Biochemist: How does a helical minibinder grip a surface that mixes hydrophobic side chains, exposed backbone and charges of both signs? That is the problem at this site on the accessory Sec system protein Asp3.

The target sequence is MIITQRQSIHWGEVGGTYMYGSTVSYYPDKSVRLYNPLLPSGEILKTWFSSVNYQAARTQPQLPLLKRNQEYQLSLVFDCQPENGVYTKITFFDRYGDILEEKVEKVKDFIFTYPEDSYTYQVSLLSAGFESLTFYHFSIKEIRSV

The starting binder is QSLEEILRAARRRGRNPERLFARLSRFLTPEEREILRDILENYERQIARLARANRDGGEGADRARRALYRSFIAFLILFIRSFQRRRRRRQQ

A model of the two together, with the target as the first chain:
């Protein structure tokens, strides 16, 4: 039996956070509250990266290393008003940096397979018309492969 | 008439959102329709909030309303393309 260790991924630093006109509050438990009743839908609120880009502020990758062709469950923990006011996007890139696959999910829990030709991936939160959002963390967990 | 043509026309002309949703729905699964319905409802809430904040109207309010519409269309396009990519992978 292989036990997959859960990684909790928090909002992190302000860099990579789009907050044009938003009120942003950071809390001691690393949670973040955003208030922006007029933020247009489709705006990227935050992106987490699986690779380092030294020209983009030398940020350590926040996303775990994943196995190709393996199934994973992504689980987010947040409160949003209205409940359907935010969506999750996961984007996979090939070795040349081109988009290989892109998924947009409404639910807080979803399964994905890491594509065979994927070299890096990103997870983004998208505005879908929220007024307020309190984001705690998310995790990516391997689903038993054997 | 294809999803691409419907989306291109909506981008250019500013179509009624309910009629746009009705036209797109013909090409969608029930689950996909539910997602797009949520997007439409959120857009309508944002329009209502904008109207309350700008009761006097004017050019600023009109510009903001047009910006919300453009963002709504861009968001629909994102989901439609995501749905199409999923279907292609399943059919192979």
């Amino acid at each position: 039996m292989i036990i997959t260790q859960r990684q909790s991924i928090h909002w992190g630093e302000v860099g990579g956070t789009y907050m044009y006109g938003s009120t942003v509050s950071y809390y001691p438990d690393k949670s973040v509250r955003l208030y922006n009743p007029l933020l247009p839908s489709g705006e990227i609120l935050k992106t987490w990266f699986s690779s380092v880009n030294y020209q983009a502020a030398r940020t350590q990758p926040q996303l775990p290393l994943l196995k190709r062709n393996q199934e994973y469950q992504l689980s987010l923990v947040f409160d949003c008003q209205p409940e359907n006011g935010v969506y999750t996007k996961i984007t996979f890139f090939d070795r040349y940096g081109d988009i290989l696959e892109e998924k947009v999910e409404k639910v807080k829990d979803f399964i994905f397979t890491y594509p065979e030709d994927s070299y890096t991936y990103q997870v983004s939160l998208l505005s879908a018309g929220f007024e307020s959002l309190t984001f705690y963390h998310f995790s990516i967990k391997e689903i038993r492969s054997v | 008439q294809s999803l691409e043509e419907i989306l291109r026309a909506a981008r250019r002309r500013g179509r009624n959102p309910e009629r746009l949703f009705a036209r797109l729905s013909r090409f969608l699964t029930p689950e996909e329709r539910e997602i797009l319905r949520d997007i439409l409802e959120n857009y309508e809430r944002q329009i209502a909030r904008l109207a309350r904040a700008n009761r006097d109207g004017g050019e600023g309010a009109d510009r903001a309303r047009r910006a919300l519409y453009r963002s709504f269309i861009a968001f629909l396009i994102l989901f439609i393309r995501s749905f199409q990519r999923r279907r292609r992978r399943r059919q192979q």

Structural biologist: It has to cover the greasy parts while giving any polar group it buries a partner. Here the binder lays its third and fourth helices across the target's strands and loops. All structures and binding outcomes here are predictions, with no measured affinities behind them.

Biochemist: What does the first round, Gln46→Arg + Arg89→Asp in the binder, do?

Structural biologist: It is predicted to diminish binding. Gln46, on helix 3, hydrogen-bonds to target Ser41 and the Leu39 backbone, while Arg89, on helix 4, pairs with target Glu101. Arginine may crowd that loop and aspartate may repel the glutamate, but the variant has no reliable pose to check.

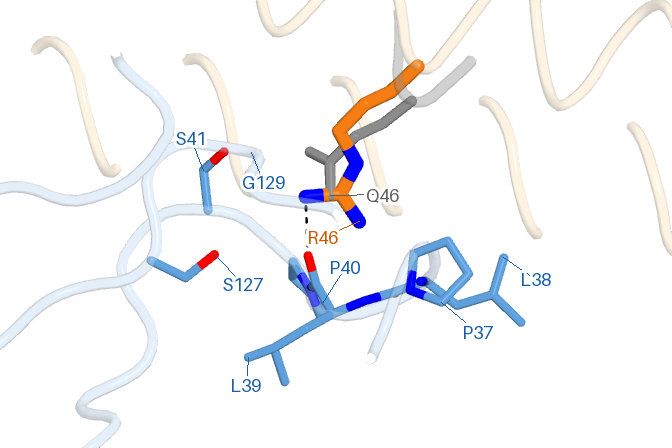
Gln46→Arg near target Leu39, Ser41 and Gly129, with the old side chain gray, the new one orange and target residues blue. Throughout, dashed lines are the polar contacts of just the one model drawn; the description keeps to bonds found in a majority of the models.

Biochemist: And Ser71→Glu + Arg89→Asn?

Structural biologist: Predicted binding diminishes, and the docking is uncertain. Ser71, on helix 4, only grazes target Pro40 and Ser41. Glutamate adds bulk and charge there, while asparagine cannot keep the salt bridge to target Glu101.

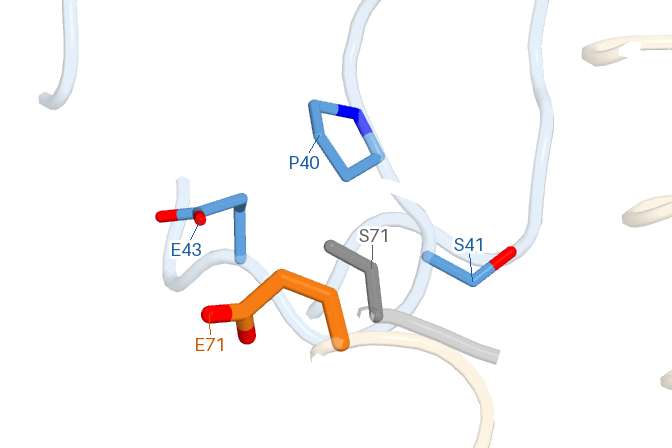
Ser71→Glu beside target Pro40, Ser41 and Glu43.

Biochemist: What about Asp38→Lys + Phe75→Glu?

Structural biologist: The pair is predicted to diminish binding. Asp38, on helix 3, forms a salt bridge with target Lys106, and Phe75, on helix 4, rests on target Ser41, Gly42, Leu126 and Ala128. No convincing complex emerges, but facing lysine with lysine and putting an acid on a largely nonpolar patch could both be costly.

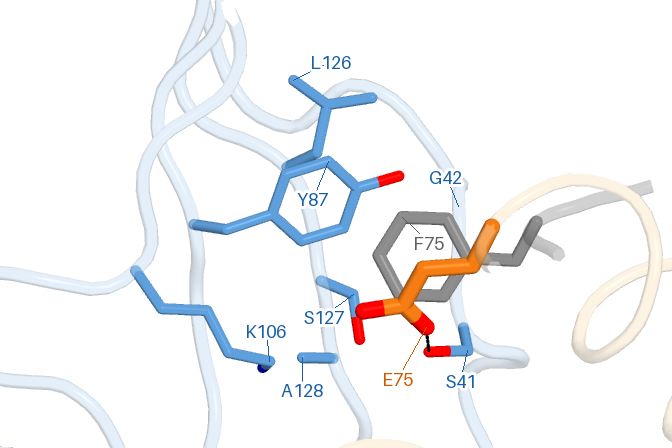
Phe75→Glu with target Ser41, Gly42, Leu126 and Ala128.

Biochemist: How does Asn42→Asp + Phe79→Ala fare?

Structural biologist: It is expected to diminish binding and leaves the pose unresolved. Asn42, on helix 3, hydrogen-bonds to the backbone of target Asn84 and Ala128, and aspartate lacks its donor group. On helix 4, alanine probably cannot replace Phe79 against target Tyr87 and Val104.

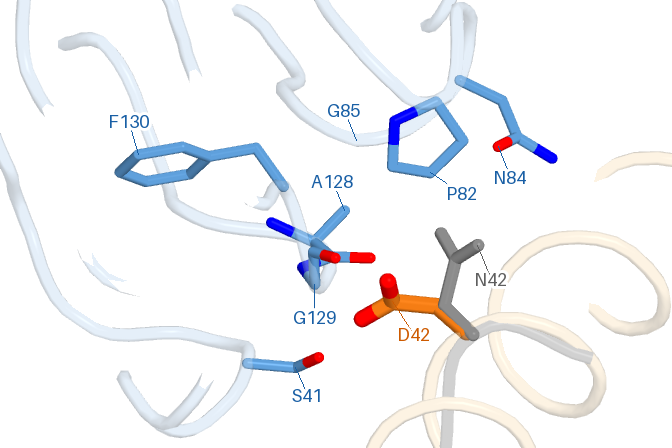
Asn42→Asp near target Asn84 and Ala128, with the variant laid onto the earlier design's pose.

Biochemist: Take Asp38→Glu + Glu41→Gln + Leu78→Met + Arg89→Tyr.

Structural biologist: Predicted binding is essentially unchanged. Glu38 keeps the bridge to target Lys106 and adds a hydrogen bond to Tyr87, while binder position 41 still has no lasting contact. Met78, on helix 4, touches target Leu126 as well as Val104. Tyr89 trades the salt bridge for packing on target Leu100 and Pro115. Gains and losses may cancel, and the starting design stays.

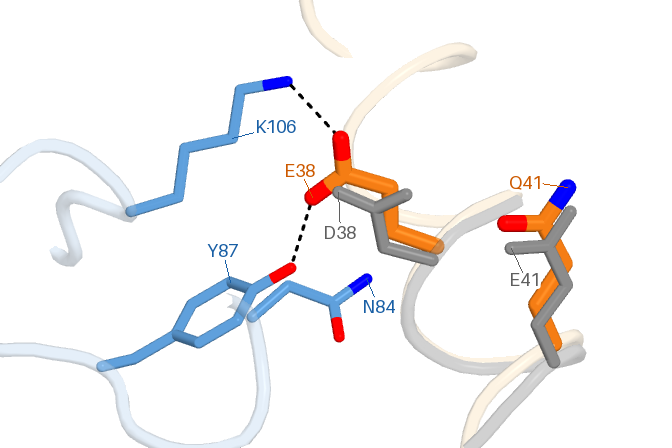
Asp38→Glu and Glu41→Gln with target Asn84, Tyr87 and Lys106.

Biochemist: And Leu50→Ile + Phe75→Met + Leu78→Ala + Arg89→Glu?

Structural biologist: That set is predicted to diminish binding, with no dependable pose. Leu50, on helix 3, only brushes target Leu38. Likelier causes are losing the Phe75 ring, shortening Leu78 where it covers target Val104, or facing target Glu101 with another acid.

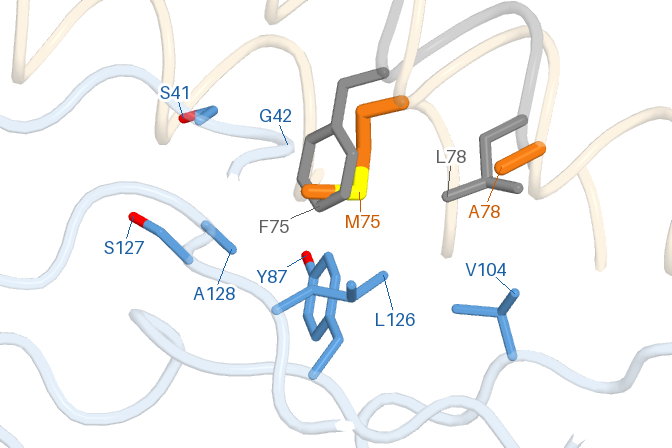
Phe75→Met and Leu78→Ala near target Tyr87, Val104 and Leu126.

Biochemist: What happens with Asp38→Asn + Arg85→Gln?

Structural biologist: Binding is predicted to hold steady, so neither is kept. Asn38 leaves target Lys106 to lie against Asn84, and Gln85, on helix 4, gives up the bridge to target Glu102. Binder Gln46 loses some contacts, while Arg49, on helix 3, shifts toward target Tyr35 and Leu38. Those salt bridges seem dispensable, perhaps because water competes for exposed charges.

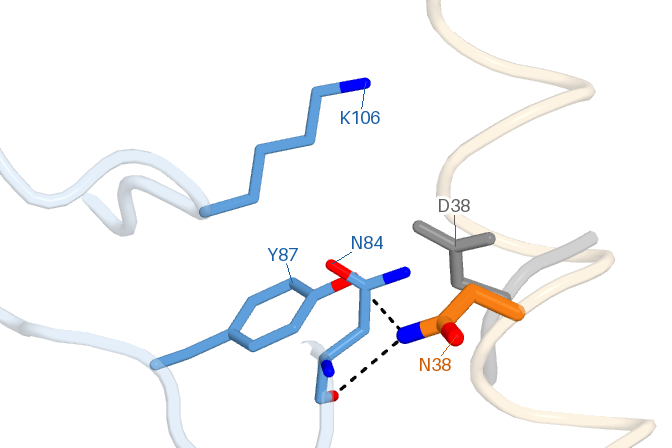
Asp38→Asn with target Asn84, Tyr87 and Lys106.

Biochemist: How about Gln46→Tyr + Phe75→Gln?

Structural biologist: Together they diminish predicted binding, and the binder cannot be placed with confidence. Tyrosine may be too bulky for the hydrogen bonds Gln46 makes around target Leu39, and glutamine puts a polar amide where the Phe75 ring packs.

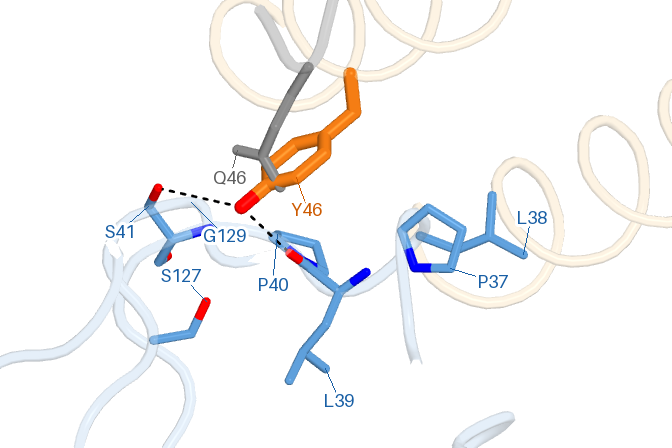
Gln46→Tyr near target Pro37, Leu39, Ser41 and Gly129.

Biochemist: Consider Glu34→Arg + Ser71→Arg + Phe75→Met + Ser82→Pro.

Structural biologist: The combination is predicted to diminish binding and gives no trustworthy pose. Glu34, on helix 3, sits near target Lys106, which could repel arginine. Ser82 skims the target strand around Val104, and proline there could kink helix 4. Added bulk at 71 and the missing ring at 75 are also suspects.

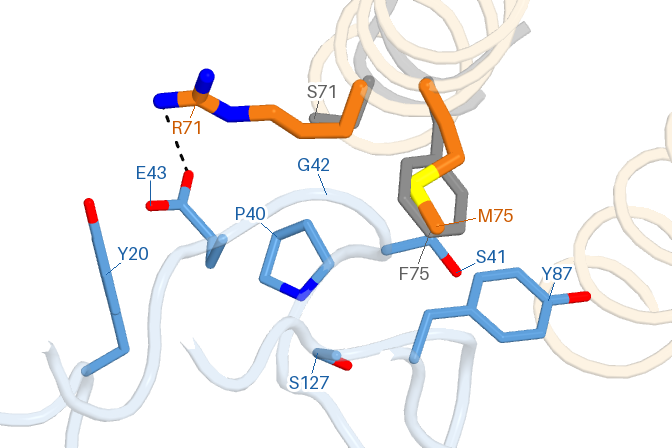
Phe75→Met and Ser71→Arg near target Pro40, Ser41, Gly42 and Tyr87.

Biochemist: What of Phe75→Tyr + Leu78→Ala?

Structural biologist: Modelled binding diminishes, and the arrangement is unclear. Tyrosine keeps the ring but brings a hydroxyl that may lack a partner, while alanine probably uncovers target Val104. Either could be responsible.

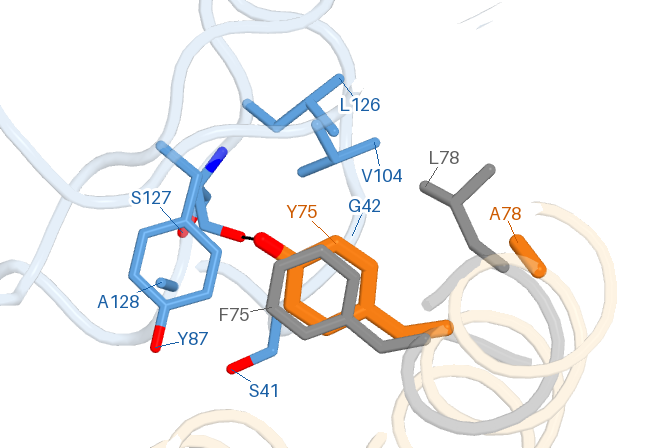
Phe75→Tyr and Leu78→Ala with target Val104, Leu126 and Ala128.

Biochemist: And Ile39→Glu + Ser82→Glu + Arg86→Lys + Arg89→Met?

Structural biologist: These are predicted to diminish binding, without a credible pose. Ile39, on helix 3, lightly touches target Tyr87. Arg86, on helix 4, engages target Glu105 and the Val104 backbone. Adding an acid at 82 and removing the charge at 89 may suit this glutamate-rich strand poorly.

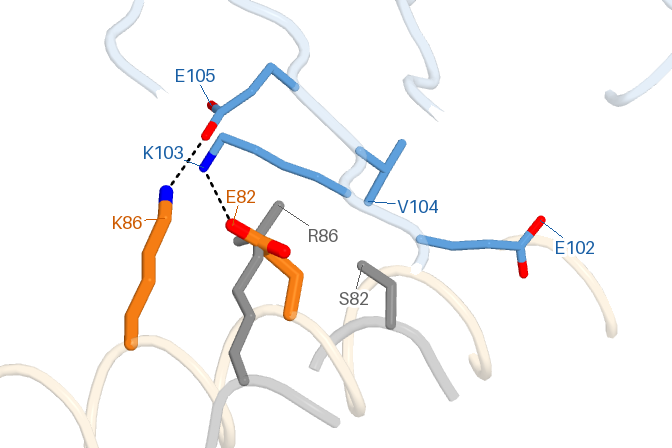
Ser82→Glu and Arg86→Lys along target Glu102, Lys103, Val104 and Glu105.

Biochemist: What does Asn42→Leu + Phe75→Leu give?

Structural biologist: It is expected to diminish binding, and no pose is well supported. Leucine cannot make the Asn42 hydrogen bonds to the target backbone, and at 75 it may cover the patch less well than a flat ring.

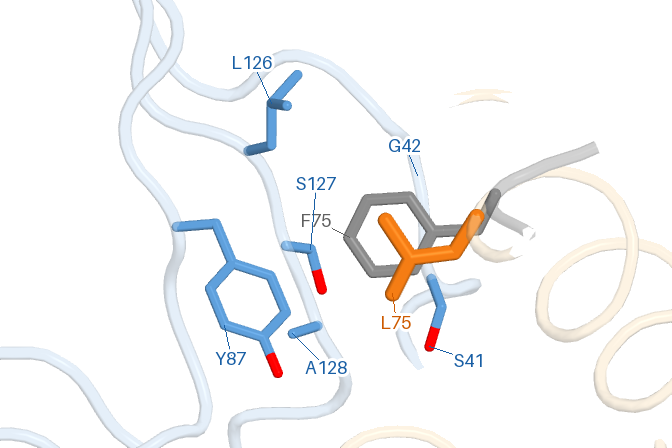
Phe75→Leu with target Ser41, Gly42, Leu126 and Ala128.

Biochemist: How does Ser71→Gly + Ser82→Asn turn out?

Structural biologist: It is predicted to boost binding greatly and becomes the best design so far. Both positions still only graze the target, so their own contacts don't explain it. On helix 3, Gln46 exchanges target Ser41 for the Pro37 backbone, Arg49 moves its hydrogen bond to target Tyr35, and Leu50 settles on target Leu38. Glycine may let the helices seat differently, but neither mutation is tested alone.

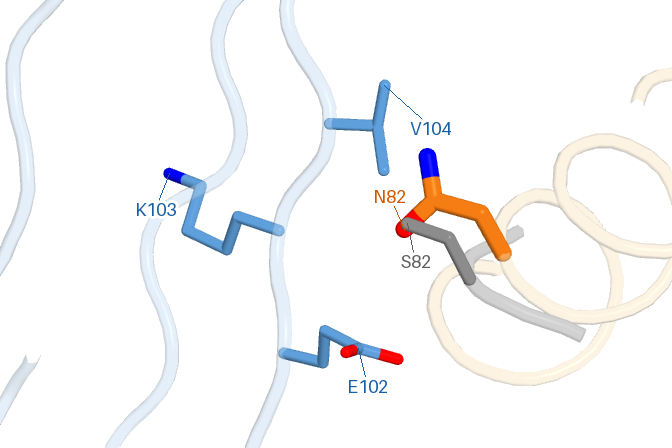
Ser82→Asn beside target Glu102, Lys103 and Val104.

Biochemist: On that background, what about Phe27→His + Asp38→Glu?

Structural biologist: Predicted binding stays level, and the pair is dropped. Position 27, on helix 2, makes no steady contact either way. Glu38 preserves the bridge to target Lys106 but loses the contacts that Asp38 now makes with Asn84.

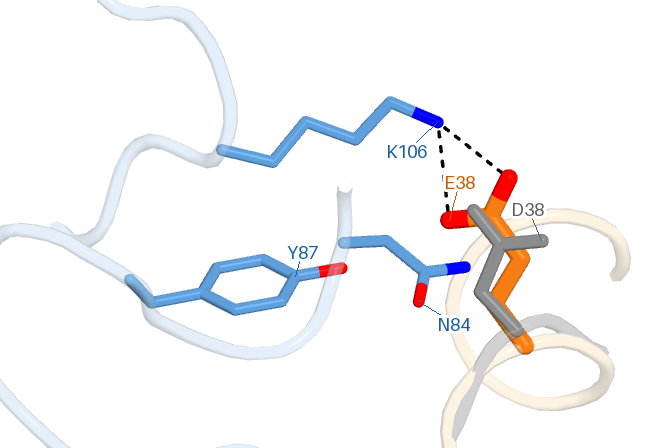
Asp38→Glu with target Asn84, Tyr87 and Lys106.

Biochemist: And Ile35→Thr + Arg49→Val + Ala74→Gly + Arg86→Glu?

Structural biologist: This set is predicted to boost binding, and all of it carries forward. On helix 3, Thr35 swaps packing on target Tyr87 for a hydrogen bond to Lys106, while Asp38 loses its bridge. Val49 gives up target Tyr35, Pro37 and Glu131 for nonpolar contact with Leu38. Gly74, on helix 4, has no steady contact, and Glu86 replaces a by now idle arginine with an acid unfavorably near target Glu105. However, binder Asn82 and Arg85 gain hydrogen bonds to the backbone of target Val104 and Glu102, which may outweigh that repulsion.

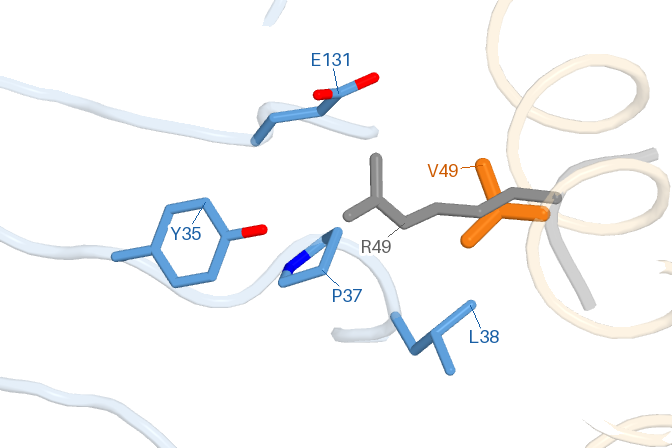
Arg49→Val near target Tyr35, Pro37, Leu38 and Glu131.

Biochemist: What comes of Arg45→Gln + Leu78→Phe?

Structural biologist: It is predicted to diminish binding. Arg45, on helix 3, packs on target Pro82, hydrogen-bonds to the Gly129 backbone and pairs with Glu131, whereas the shorter, neutral glutamine hardly reaches them. Phe78 still meets target Val104, but Asn82 and Arg85 lose their hold on the target backbone, perhaps because the ring pushes the helix away.

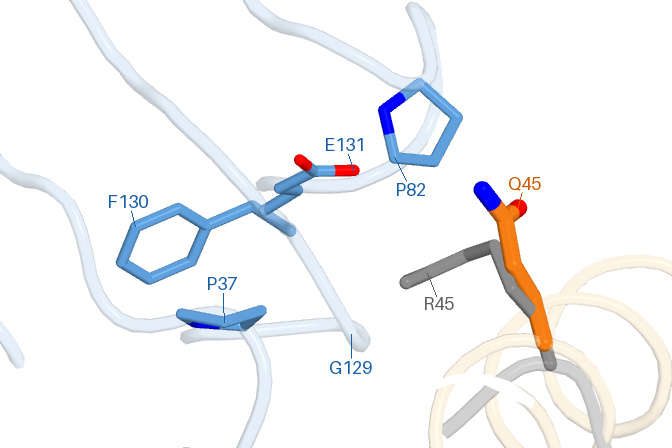
Arg45→Gln with target Pro82, Gly129 and Glu131.

Biochemist: And Arg45→Ala + Phe75→Asp?

Structural biologist: Predicted binding diminishes sharply, with no reliable complex. Alanine has neither the reach nor the charge of Arg45, and aspartate puts an acid where Phe75 covers target Tyr87, Leu126 and Ala128. Both helices plausibly lose an anchor.

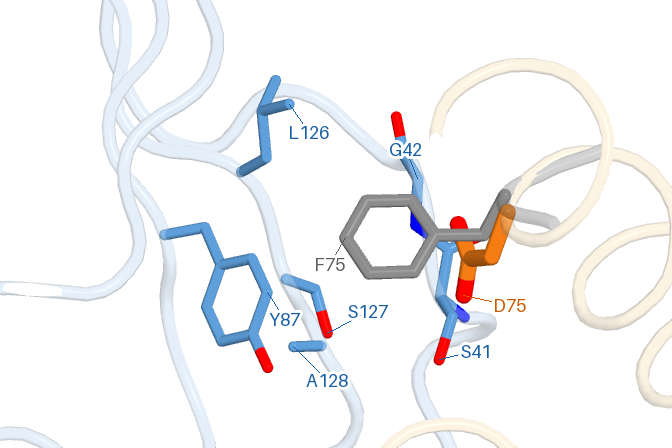
Phe75→Asp near target Tyr87, Leu126 and Ala128, with the variant laid onto the earlier design's pose.

Biochemist: How about Gly57→Asp + Phe72→Leu?

Structural biologist: Binding is predicted to stay about the same, so neither is retained. Position 57 lies in a loop with no steady target contact, and position 72, on helix 4, just brushes target Ser41 with either side chain. Binder Arg85 lets go of target Glu102 at no evident cost.

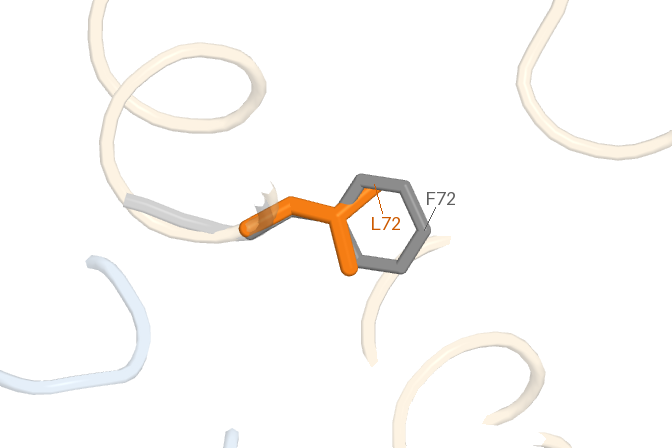
Phe72→Leu, with no target residue close enough to be drawn.

Biochemist: What about Gly14→Val + Asp38→Glu + Phe83→Leu?

Structural biologist: They are predicted to boost binding and are kept. Asp38 has drifted to the fringe of the interface, and the longer glutamate restores the bridge to target Lys106 and packs on Asn84. Positions 14, in a loop, and 83, on helix 4, make no lasting target contact, and Phe75 and Phe79 shed some packing. The bridge may help, but this mutation appears in earlier neutral rounds, so it cannot take sole credit.

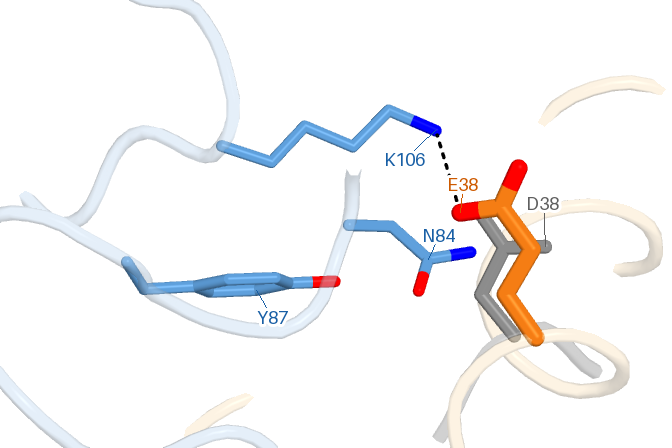
Asp38→Glu with target Asn84, Tyr87 and Lys106.

Biochemist: Where does that leave the binder?

Structural biologist: That design is the best overall, with a confidently modelled interface and far better predicted binding than the start.

Its sequence is QSLEEILRAARRRVRNPERLFARLSRFLTPEERETLREILENYERQIAVLARANRDGGEGADRARRALYRGFIGFLILFIRNLQRERRRRQQ

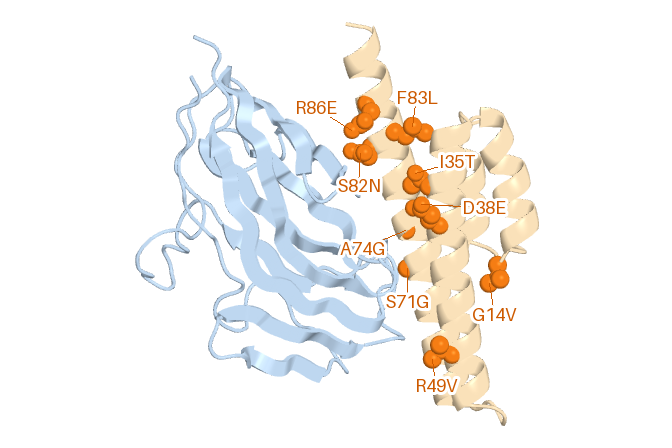
The whole final complex, target pale blue and binder pale orange, with side chains that differ from the start as orange spheres.

Biochemist: So what does this target want from a binder?

Structural biologist: On helix 4, the predictions favor Phe75 against target Ser41, Gly42, Tyr87 and Ala128, with a flexible hydrophobe such as Leu78 on target Val104 and Leu126. They also favor Gly71 together with Asn82, whose amide can bond to the target backbone.

On helix 3, they favor amides at 42 and 46 for the backbone of the target's loops, and the long, positive Arg45 for target Glu131. Val49 and Leu50 cover target Leu38, while Thr35 and Glu38 meet target Lys106. The salt bridges from 85 and 89 look more negotiable.

The predictions argue against replacing Phe75, Asn42, Arg45 or Gln46, shrinking 78 or 79 to alanine, enlarging 71, or putting an acid at 89. Every round combines mutations, though, so each of these preferences is an inference.